Side chains at the interface between a minibinder and prophage minor tail protein Z

The starting design is a helical minibinder of 78 residues that rests its first and fourth helices against prophage minor tail protein Z (GPZ). All structures and binding effects described here come from computation rather than measurement.

Target sequence: MSGLLEVKLDDAQLARMANLLGAAGKNAGKAIVRAVNHTGDKARTRMVRTLTAQTGLKRKVIVRALKVDRASTGGPKGNGARSAYVIRSRGGDISLKFFGAKEGPGGVTAKVRGKSWHDDHAFMTGGRWPNRTRLKLGGHVYKRLGRKRIPIAEQRSGLFIPEEMITGESEAAFFEVVESDLTDRLVHEVGRLLEGGR

Starting design: SNEKKLIIFQLFLTYLNVSPETKEKLFKIFLRYLEANEKGDDKRMEELEEEMLEVLKNPSHKRGMVHFFKAIRRLMKQ

Predicted starting complex, target first:
Amino acid sequence: MSGLLEVKLDDAQLARMANLLGAAGKNAGKAIVRAVNHTGDKARTRMVRTLTAQTGLKRKVIVRALKVDRASTGGPKGNGARSAYVIRSRGGDISLKFFGAKEGPGGVTAKVRGKSWHDDHAFMTGGRWPNRTRLKLGGHVYKRLGRKRIPIAEQRSGLFIPEEMITGESEAAFFEVVESDLTDRLVHEVGRLLEGGR
Amino acid sequence: SNEKKLIIFQLFLTYLNVSPETKEKLFKIFLRYLEANEKGDDKRMEELEEEMLEVLKNPSHKRGMVHFFKAIRRLMKQ
Repeated sequence: MSGLLEVKLDDAQLARMANLLGAAGKNAGKAIVRAVNHTGDKARTRMVRTLTAQTGLKRKVIVRALKVDRASTGGPKGNGARSAYVIRSRGGDISLKFFGAKEGPGGVTAKVRGKSWHDDHAFMTGGRWPNRTRLKLGGHVYKRLGRKRIPIAEQRSGLFIPEEMITGESEAAFFEVVESDLTDRLVHEVGRLLEGGR
Repeated sequence: SNEKKLIIFQLFLTYLNVSPETKEKLFKIFLRYLEANEKGDDKRMEELEEEMLEVLKNPSHKRGMVHFFKAIRRLMKQ
């Protein structure tokens, strides 16, 4: 599963804005790109904070699932200019390991989205309570598929970071920052360019 | 200088992607806005801001314009 959020000026807007500024100053594209990236970084920070609260995952786990493609005026490698700041996420069903999964005599408990998760037939170690053995199960949660000891299946949270990013409060937090800050940052960066005080 | 402010305003209208007719109306009002600022006539500036908001039909454009007023006033205090 993948998800995407972006702060962008489309290529036609960027071209028109750069042409408008070209007669007035050098490095017009850099000023516009700086504004987009500054706004994008701020919006991303707010979104990550909201996602942490929304999911119950640590910030580090969320940040690891994200990839940021910054806006750019381009370079000599021919990768071209990018008019948008883009946050991409990829990820599958997240292991209950990352939601504080613990095994007790009544099975396994965890917290997903701040709510209790429990399965009285789940296990994280071999053997029986309290004489459990340390099997190499990596801290993951398992359940037998039938009455036999094998096969077993990993139990996961049902939480996907890409879905959480685009369906909850985190998307709203991202675009709220964009709406409130992009204009101010554009005016600031272009104002500095036009003063000639690089 | 007012030339810088005009360029910034035109860049902002390009960002909003408003129609050429709306752009022309707003530009004419903004010229009077800059004159009011030179005279320190804050009451007139507020009236002209309301006039510019009235030209915009889209609520999203209105919110963007409000943010622009805050930003441009900050710039004009330098």

The site on GPZ is built mainly from two helical stretches, one near each end of the chain. Binder helix 1 covers its hydrophobic part. Binder I7 and I8 lie against target L194, binder L11 sits among target M17, L21 and V190, and binder Y15 reaches target L9, L182 and L186. Helix 4 follows a more polar, acidic strip, where binder R63 and R74 form salt bridges with target E179 and D184, respectively. Each mutant is compared with the working design, meaning the best sequence up to that point.

The mutant A71L, on helix 4, is predicted to bind far worse than the starting design. The alanine's methyl group rests against target D184 and V187, whereas with leucine the binder cannot be placed reliably. Alanine often lets two helices approach closely, so a likely explanation is that leucine needs more room than this spot offers.

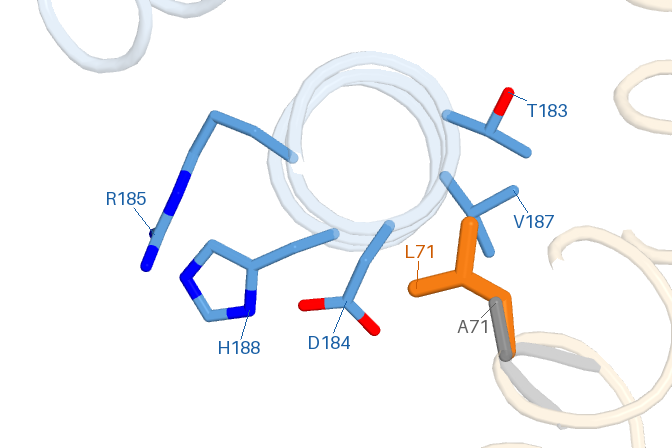
Binder mutation A71L, laid onto the earlier design's pose near target D184, V187 and H188, with the old side chain gray, the new one orange and target residues blue. Throughout, dashed lines are the polar contacts of just the one model drawn; the text counts only contacts that most of the models share.

With Y15Q, on helix 1, the modelled interaction gets much weaker. The tyrosine lies against target L9, L182 and L186 and makes a backbone hydrogen bond with Q13. The mutant has no dependable bound arrangement to inspect, but a smaller, polar glutamine is presumably a poor substitute for an aromatic ring among leucines.

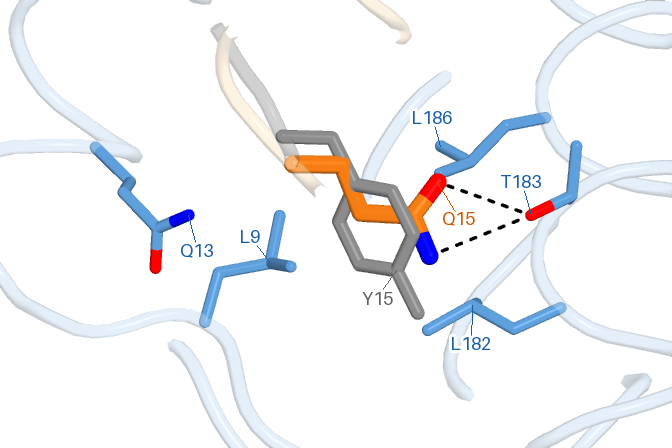
Binder mutation Y15Q, with target L9, Q13, L182 and L186.

G64K, on helix 4, is predicted to boost binding greatly. Both the glycine and the lysine only graze target T183, so direct contacts do not explain the gain. Lysine favors a helix much more than glycine does, and it adds positive charge near an acidic stretch of the target; either effect could contribute. G64K is carried forward in the working design.

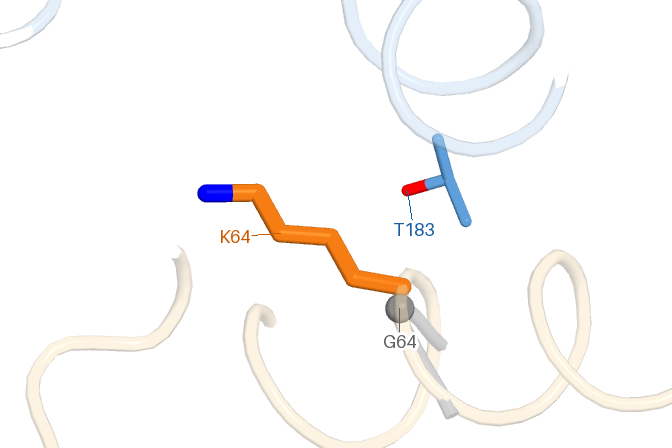
Binder mutation G64K beside target T183.

The double mutant L11D with F68W scores far below the working design. Before the change, binder L11 contacts target M17, L21 and V190, and binder F68 lies on T183 and V187. Afterward, the binder's position is uncertain. Burying an aspartate among hydrophobic groups is usually costly, and tryptophan may be too bulky for the phenylalanine's place, but the two effects cannot be separated here.

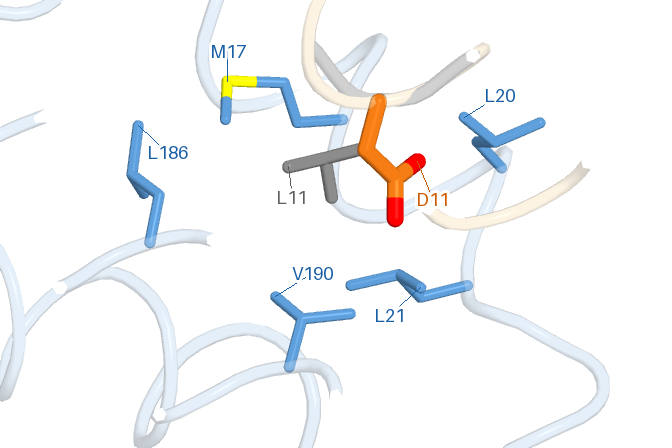
Binder mutation L11D, laid onto the earlier design's pose among target M17, L20, L21, L186 and V190.

When N17T is paired with H67F, predicted affinity is much lower. In the working design, binder N17, in the loop after helix 1, hydrogen bonds to target R16, while H67 on helix 4 rests against target S180 and T183. No trustworthy complex emerges for the mutant. Threonine may fail to reach the arginine, or a phenyl ring may suit the small polar residues poorly, and either mutation could account for the loss.

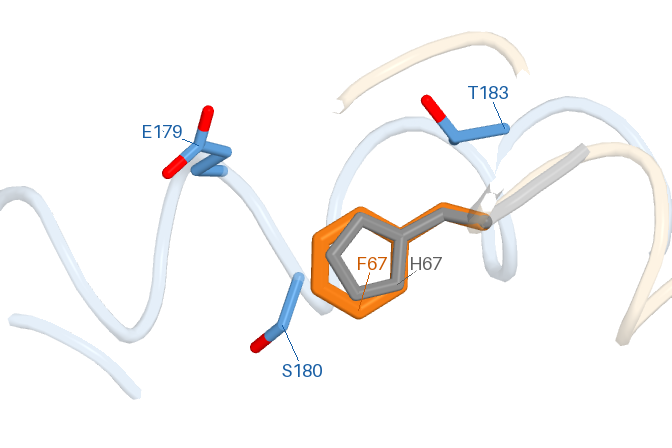
Binder mutation H67F, laid onto the earlier design's pose beside target E179, S180 and T183.

R63D is predicted to diminish binding. The arginine lies along target E179 and forms a salt bridge with it, whereas the aspartate brings a negative charge close to that same glutamate. Elsewhere, binder H67 gains a hydrogen bond to the backbone of target S180, and binder A71 gains contact with D184. These apparently do not make up for turning attraction into repulsion.

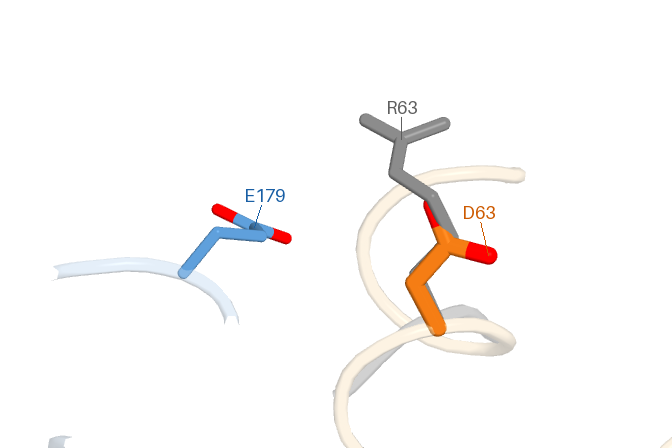
Binder mutation R63D beside target E179.

For F68M, the modelled interaction gets far weaker. The phenylalanine covers target T183 and V187 from helix 4, and the methionine mutant cannot be positioned with any certainty. Methionine is also hydrophobic, but it is narrow and flexible, which suggests that the breadth and rigidity of the ring matter at this position.

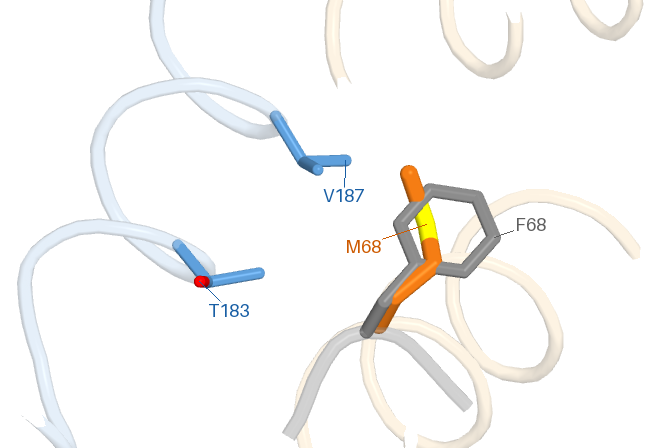
Binder mutation F68M, with target T183 and V187.

Q10L, on helix 1, scores far below the working design. The glutamine rests against target L20, so leucine might seem a natural partner, yet the mutant yields no reliable placement. The contacts do not explain this result. A hydrophobic neighbor alone is evidently not enough to show that a hydrophobic replacement will help.

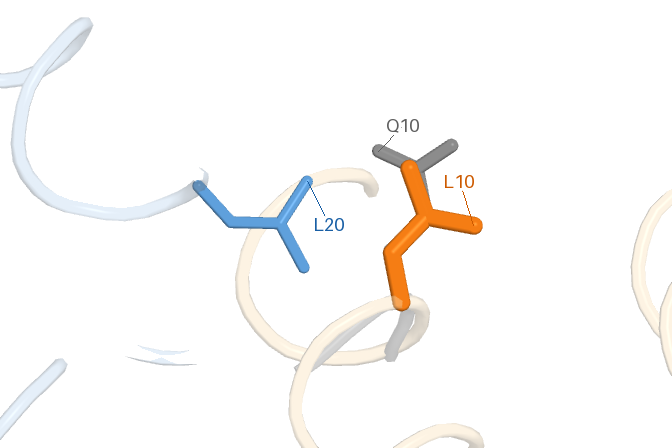
Binder mutation Q10L beside target L20.

Together, R63A and K64E are predicted to diminish binding sharply. In the working design, binder R63 pairs with target E179 and binder K64 brushes T183; how the mutant would sit is unclear. It removes two positive charges and adds a negative one near the target's acidic strip. An electrostatic penalty is plausible, although the share of each mutation is unknown.

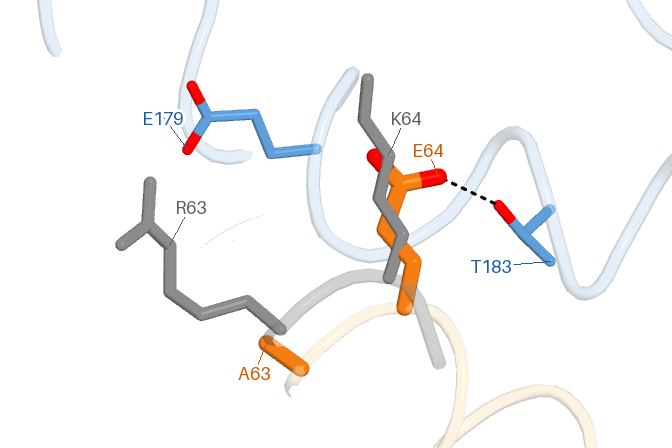
Binder mutations R63A and K64E, with target E179 and T183.

The loop mutant N17S is predicted to bind much worse. The asparagine hydrogen bonds to target R16, while the shorter serine bonds to target Q13 instead. Hydrogen bonds are not necessarily interchangeable, and the link to R16 may hold the loop in a more favorable position. Still, the switch of partner does not fully explain so large a drop.

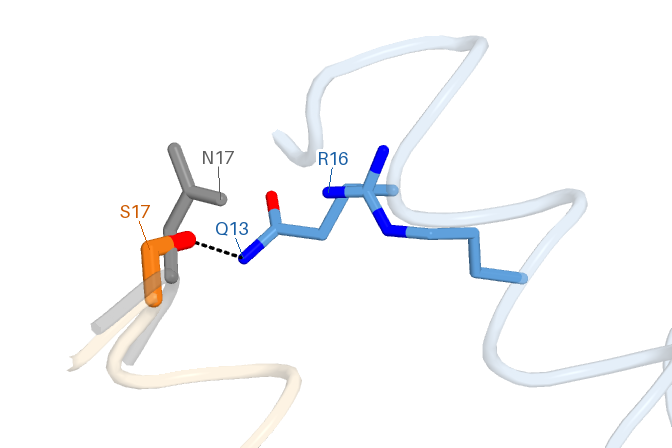
Binder mutation N17S, with target Q13 and R16.

Combining S19D with H67S leaves predicted affinity about the same. Binder position 19, in the loop, makes no lasting contact with the target as either residue. At position 67, histidine lies against target S180 and T183, and serine keeps the T183 contact while hydrogen bonding to the backbone of S180. Binder S60 also gains a hydrogen bond to target E179, and binder A71 meets D184. The new contacts may offset the loss of the ring. Neither mutation is kept.

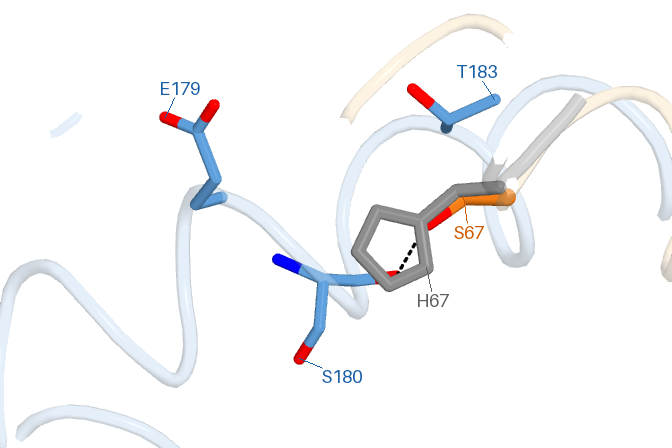
Binder mutation H67S, with target E179, S180 and T183.

The mutant carrying K5H and L11V, both on helix 1, scores above the working design. Neither lysine nor histidine at position 5 engages the target consistently. At position 11, valine keeps the leucine's contacts with target M17 and V190 but touches L20 in place of L21. Binder T14 gains contact with target Q13, while binder F68 loses T183. A shorter hydrophobic side chain may let helix 1 settle a little differently, though a contribution from K5H cannot be excluded. Both mutations join G64K in the working design.

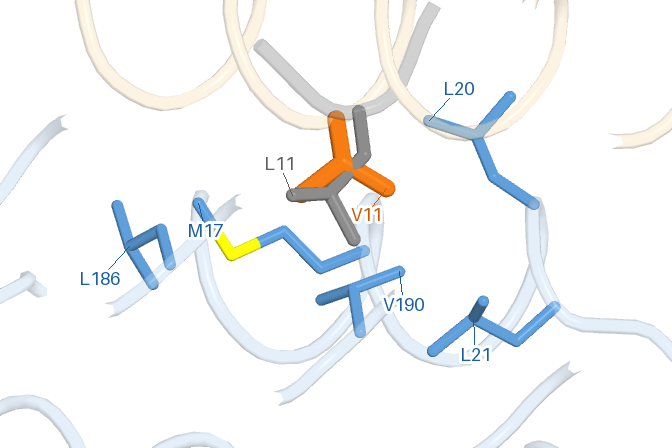
Binder mutation L11V among target M17, L20, L21, L186 and V190.

With V11M and A71V, predicted affinity is far lower. Methionine retains target M17 and V190 and trades L20 for L186 and V187, while valine at position 71 touches target D184 as well as the V187 that alanine meets. Binder Y15 gains contact with target M17. However, binder T14 parts from Q13, binder K64 loses the contact it has with E179 in the working design, and the salt bridge from binder R74 to D184 disappears. Larger side chains may gain local contacts at the cost of the overall fit, though neither mutation can be singled out.

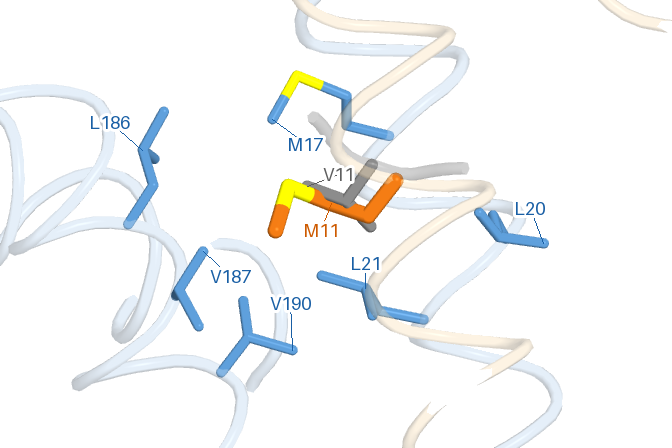
Binder mutation V11M among target M17, L20, L186, V187 and V190.

R63G makes the modelled interaction weaker. The arginine's packing and salt bridge with target E179 are gone, and glycine offers no persistent contact in their place. Over on helix 1, binder V11 also loses touch with target V190. The missing positive side chain is a likely cause, and glycine may loosen helix 4 as well.

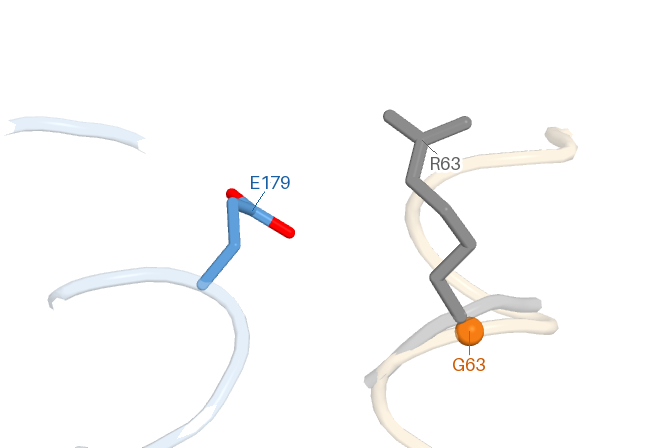
Binder mutation R63G beside target E179.

R74K, farther along helix 4, scores about level with the working design. The arginine forms a salt bridge with target D184, while the lysine has no regular partner on the target. That bridge therefore seems to add little, at least while a positive charge remains nearby, as is common for ion pairs exposed to water. The working design keeps R74.

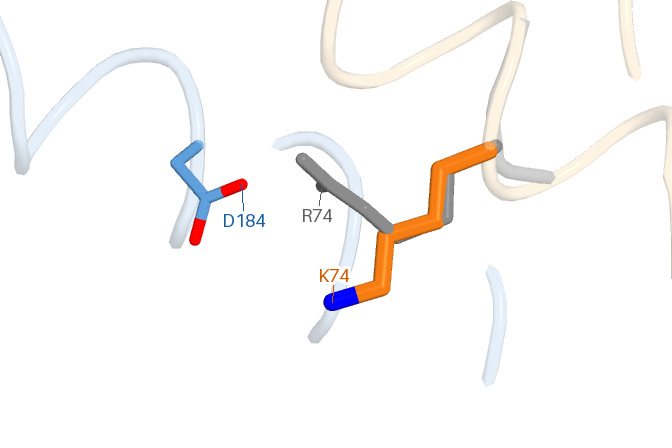
Binder mutation R74K beside target D184.

On its own, H67S leaves predicted binding essentially unchanged. Serine again replaces the histidine's packing against target S180 with a hydrogen bond to that residue's backbone, and it stays in touch with T183. With no second mutation to obscure the comparison, the ring appears dispensable when a small polar group takes its place. H67 is retained.

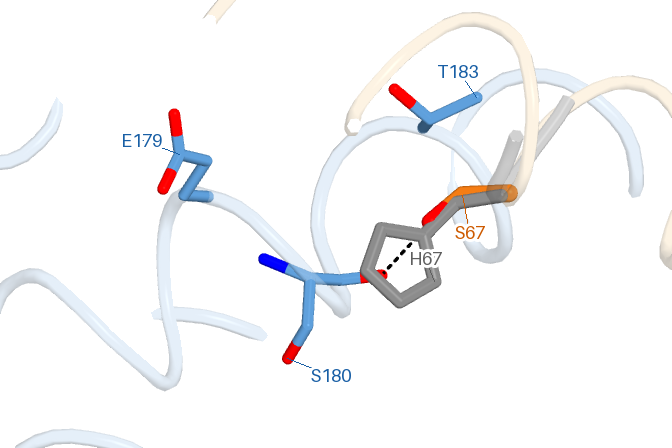
Binder mutation H67S near target E179, S180 and T183.

The R63K mutant is predicted to bind about as well as the working design. Lysine still lies along target E179, although without the arginine's salt bridge. Taken with the aspartate and glycine mutants, this suggests that a long, positive side chain matters more here than one particular pairing geometry. R63 stays in place.

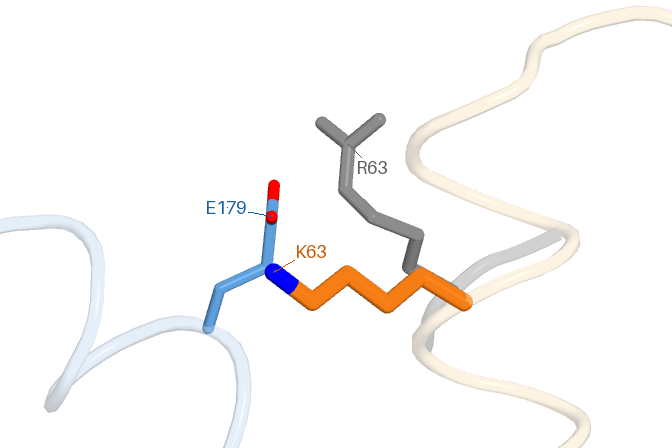
Binder mutation R63K beside target E179.

With K64R, the modelled interaction holds roughly steady. Lysine and arginine both rest against target E179. Both are also long, positively charged and comfortable in a helix, which probably makes them interchangeable at this position. The working design keeps the lysine.

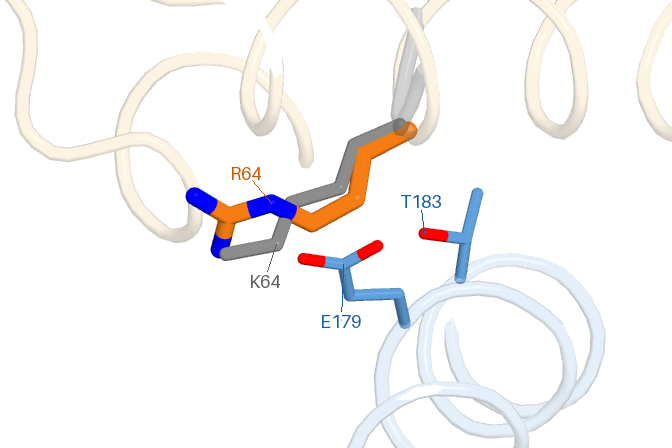
Binder mutation K64R, with target E179 and T183.

The best design of the series carries K5H, L11V and G64K. It is predicted to bind far better than the starting design, and its interface is modelled with confidence.

Final design: SNEKHLIIFQVFLTYLNVSPETKEKLFKIFLRYLEANEKGDDKRMEELEEEMLEVLKNPSHKRKMVHFFKAIRRLMKQ

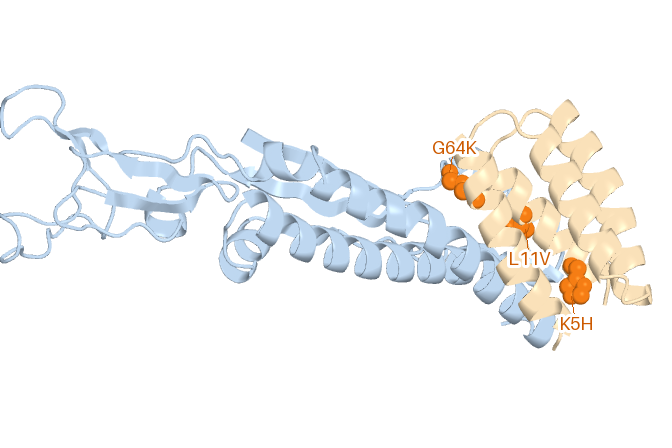
The whole final complex, with the target pale blue, the binder pale orange and the side chains changed by K5H, L11V and G64K shown as orange spheres.

On binder helix 1, the predictions favor hydrophobic side chains of suitable size for the target's nonpolar surface. That means an aromatic Y15 against target L9, L182 and L186, and a compact residue at position 11 against M17, L20 and V190, where valine scores best in the company of K5H. Binder I7, I8, F12 and T14 extend this face, though none is varied here. The polar binder residues Q10, against target L20, and N17, bonded to target R16, are best left as they are.

On helix 4, the predictions favor long, positive side chains at positions 63 and 64 near target E179, with lysine and arginine serving about equally. They also favor the phenylalanine ring at 68 and a small alanine at 71, both against target V187. There is more freedom at position 67, which accepts histidine or serine, and at 74, which accepts arginine or lysine. They argue against acid or glycine at 63, glycine at 64, and added bulk at 71. Acidic residues at 11 or 64, methionine at 11, phenylalanine at 67 and tryptophan at 68 also deserve caution, although each appears only in a double mutant.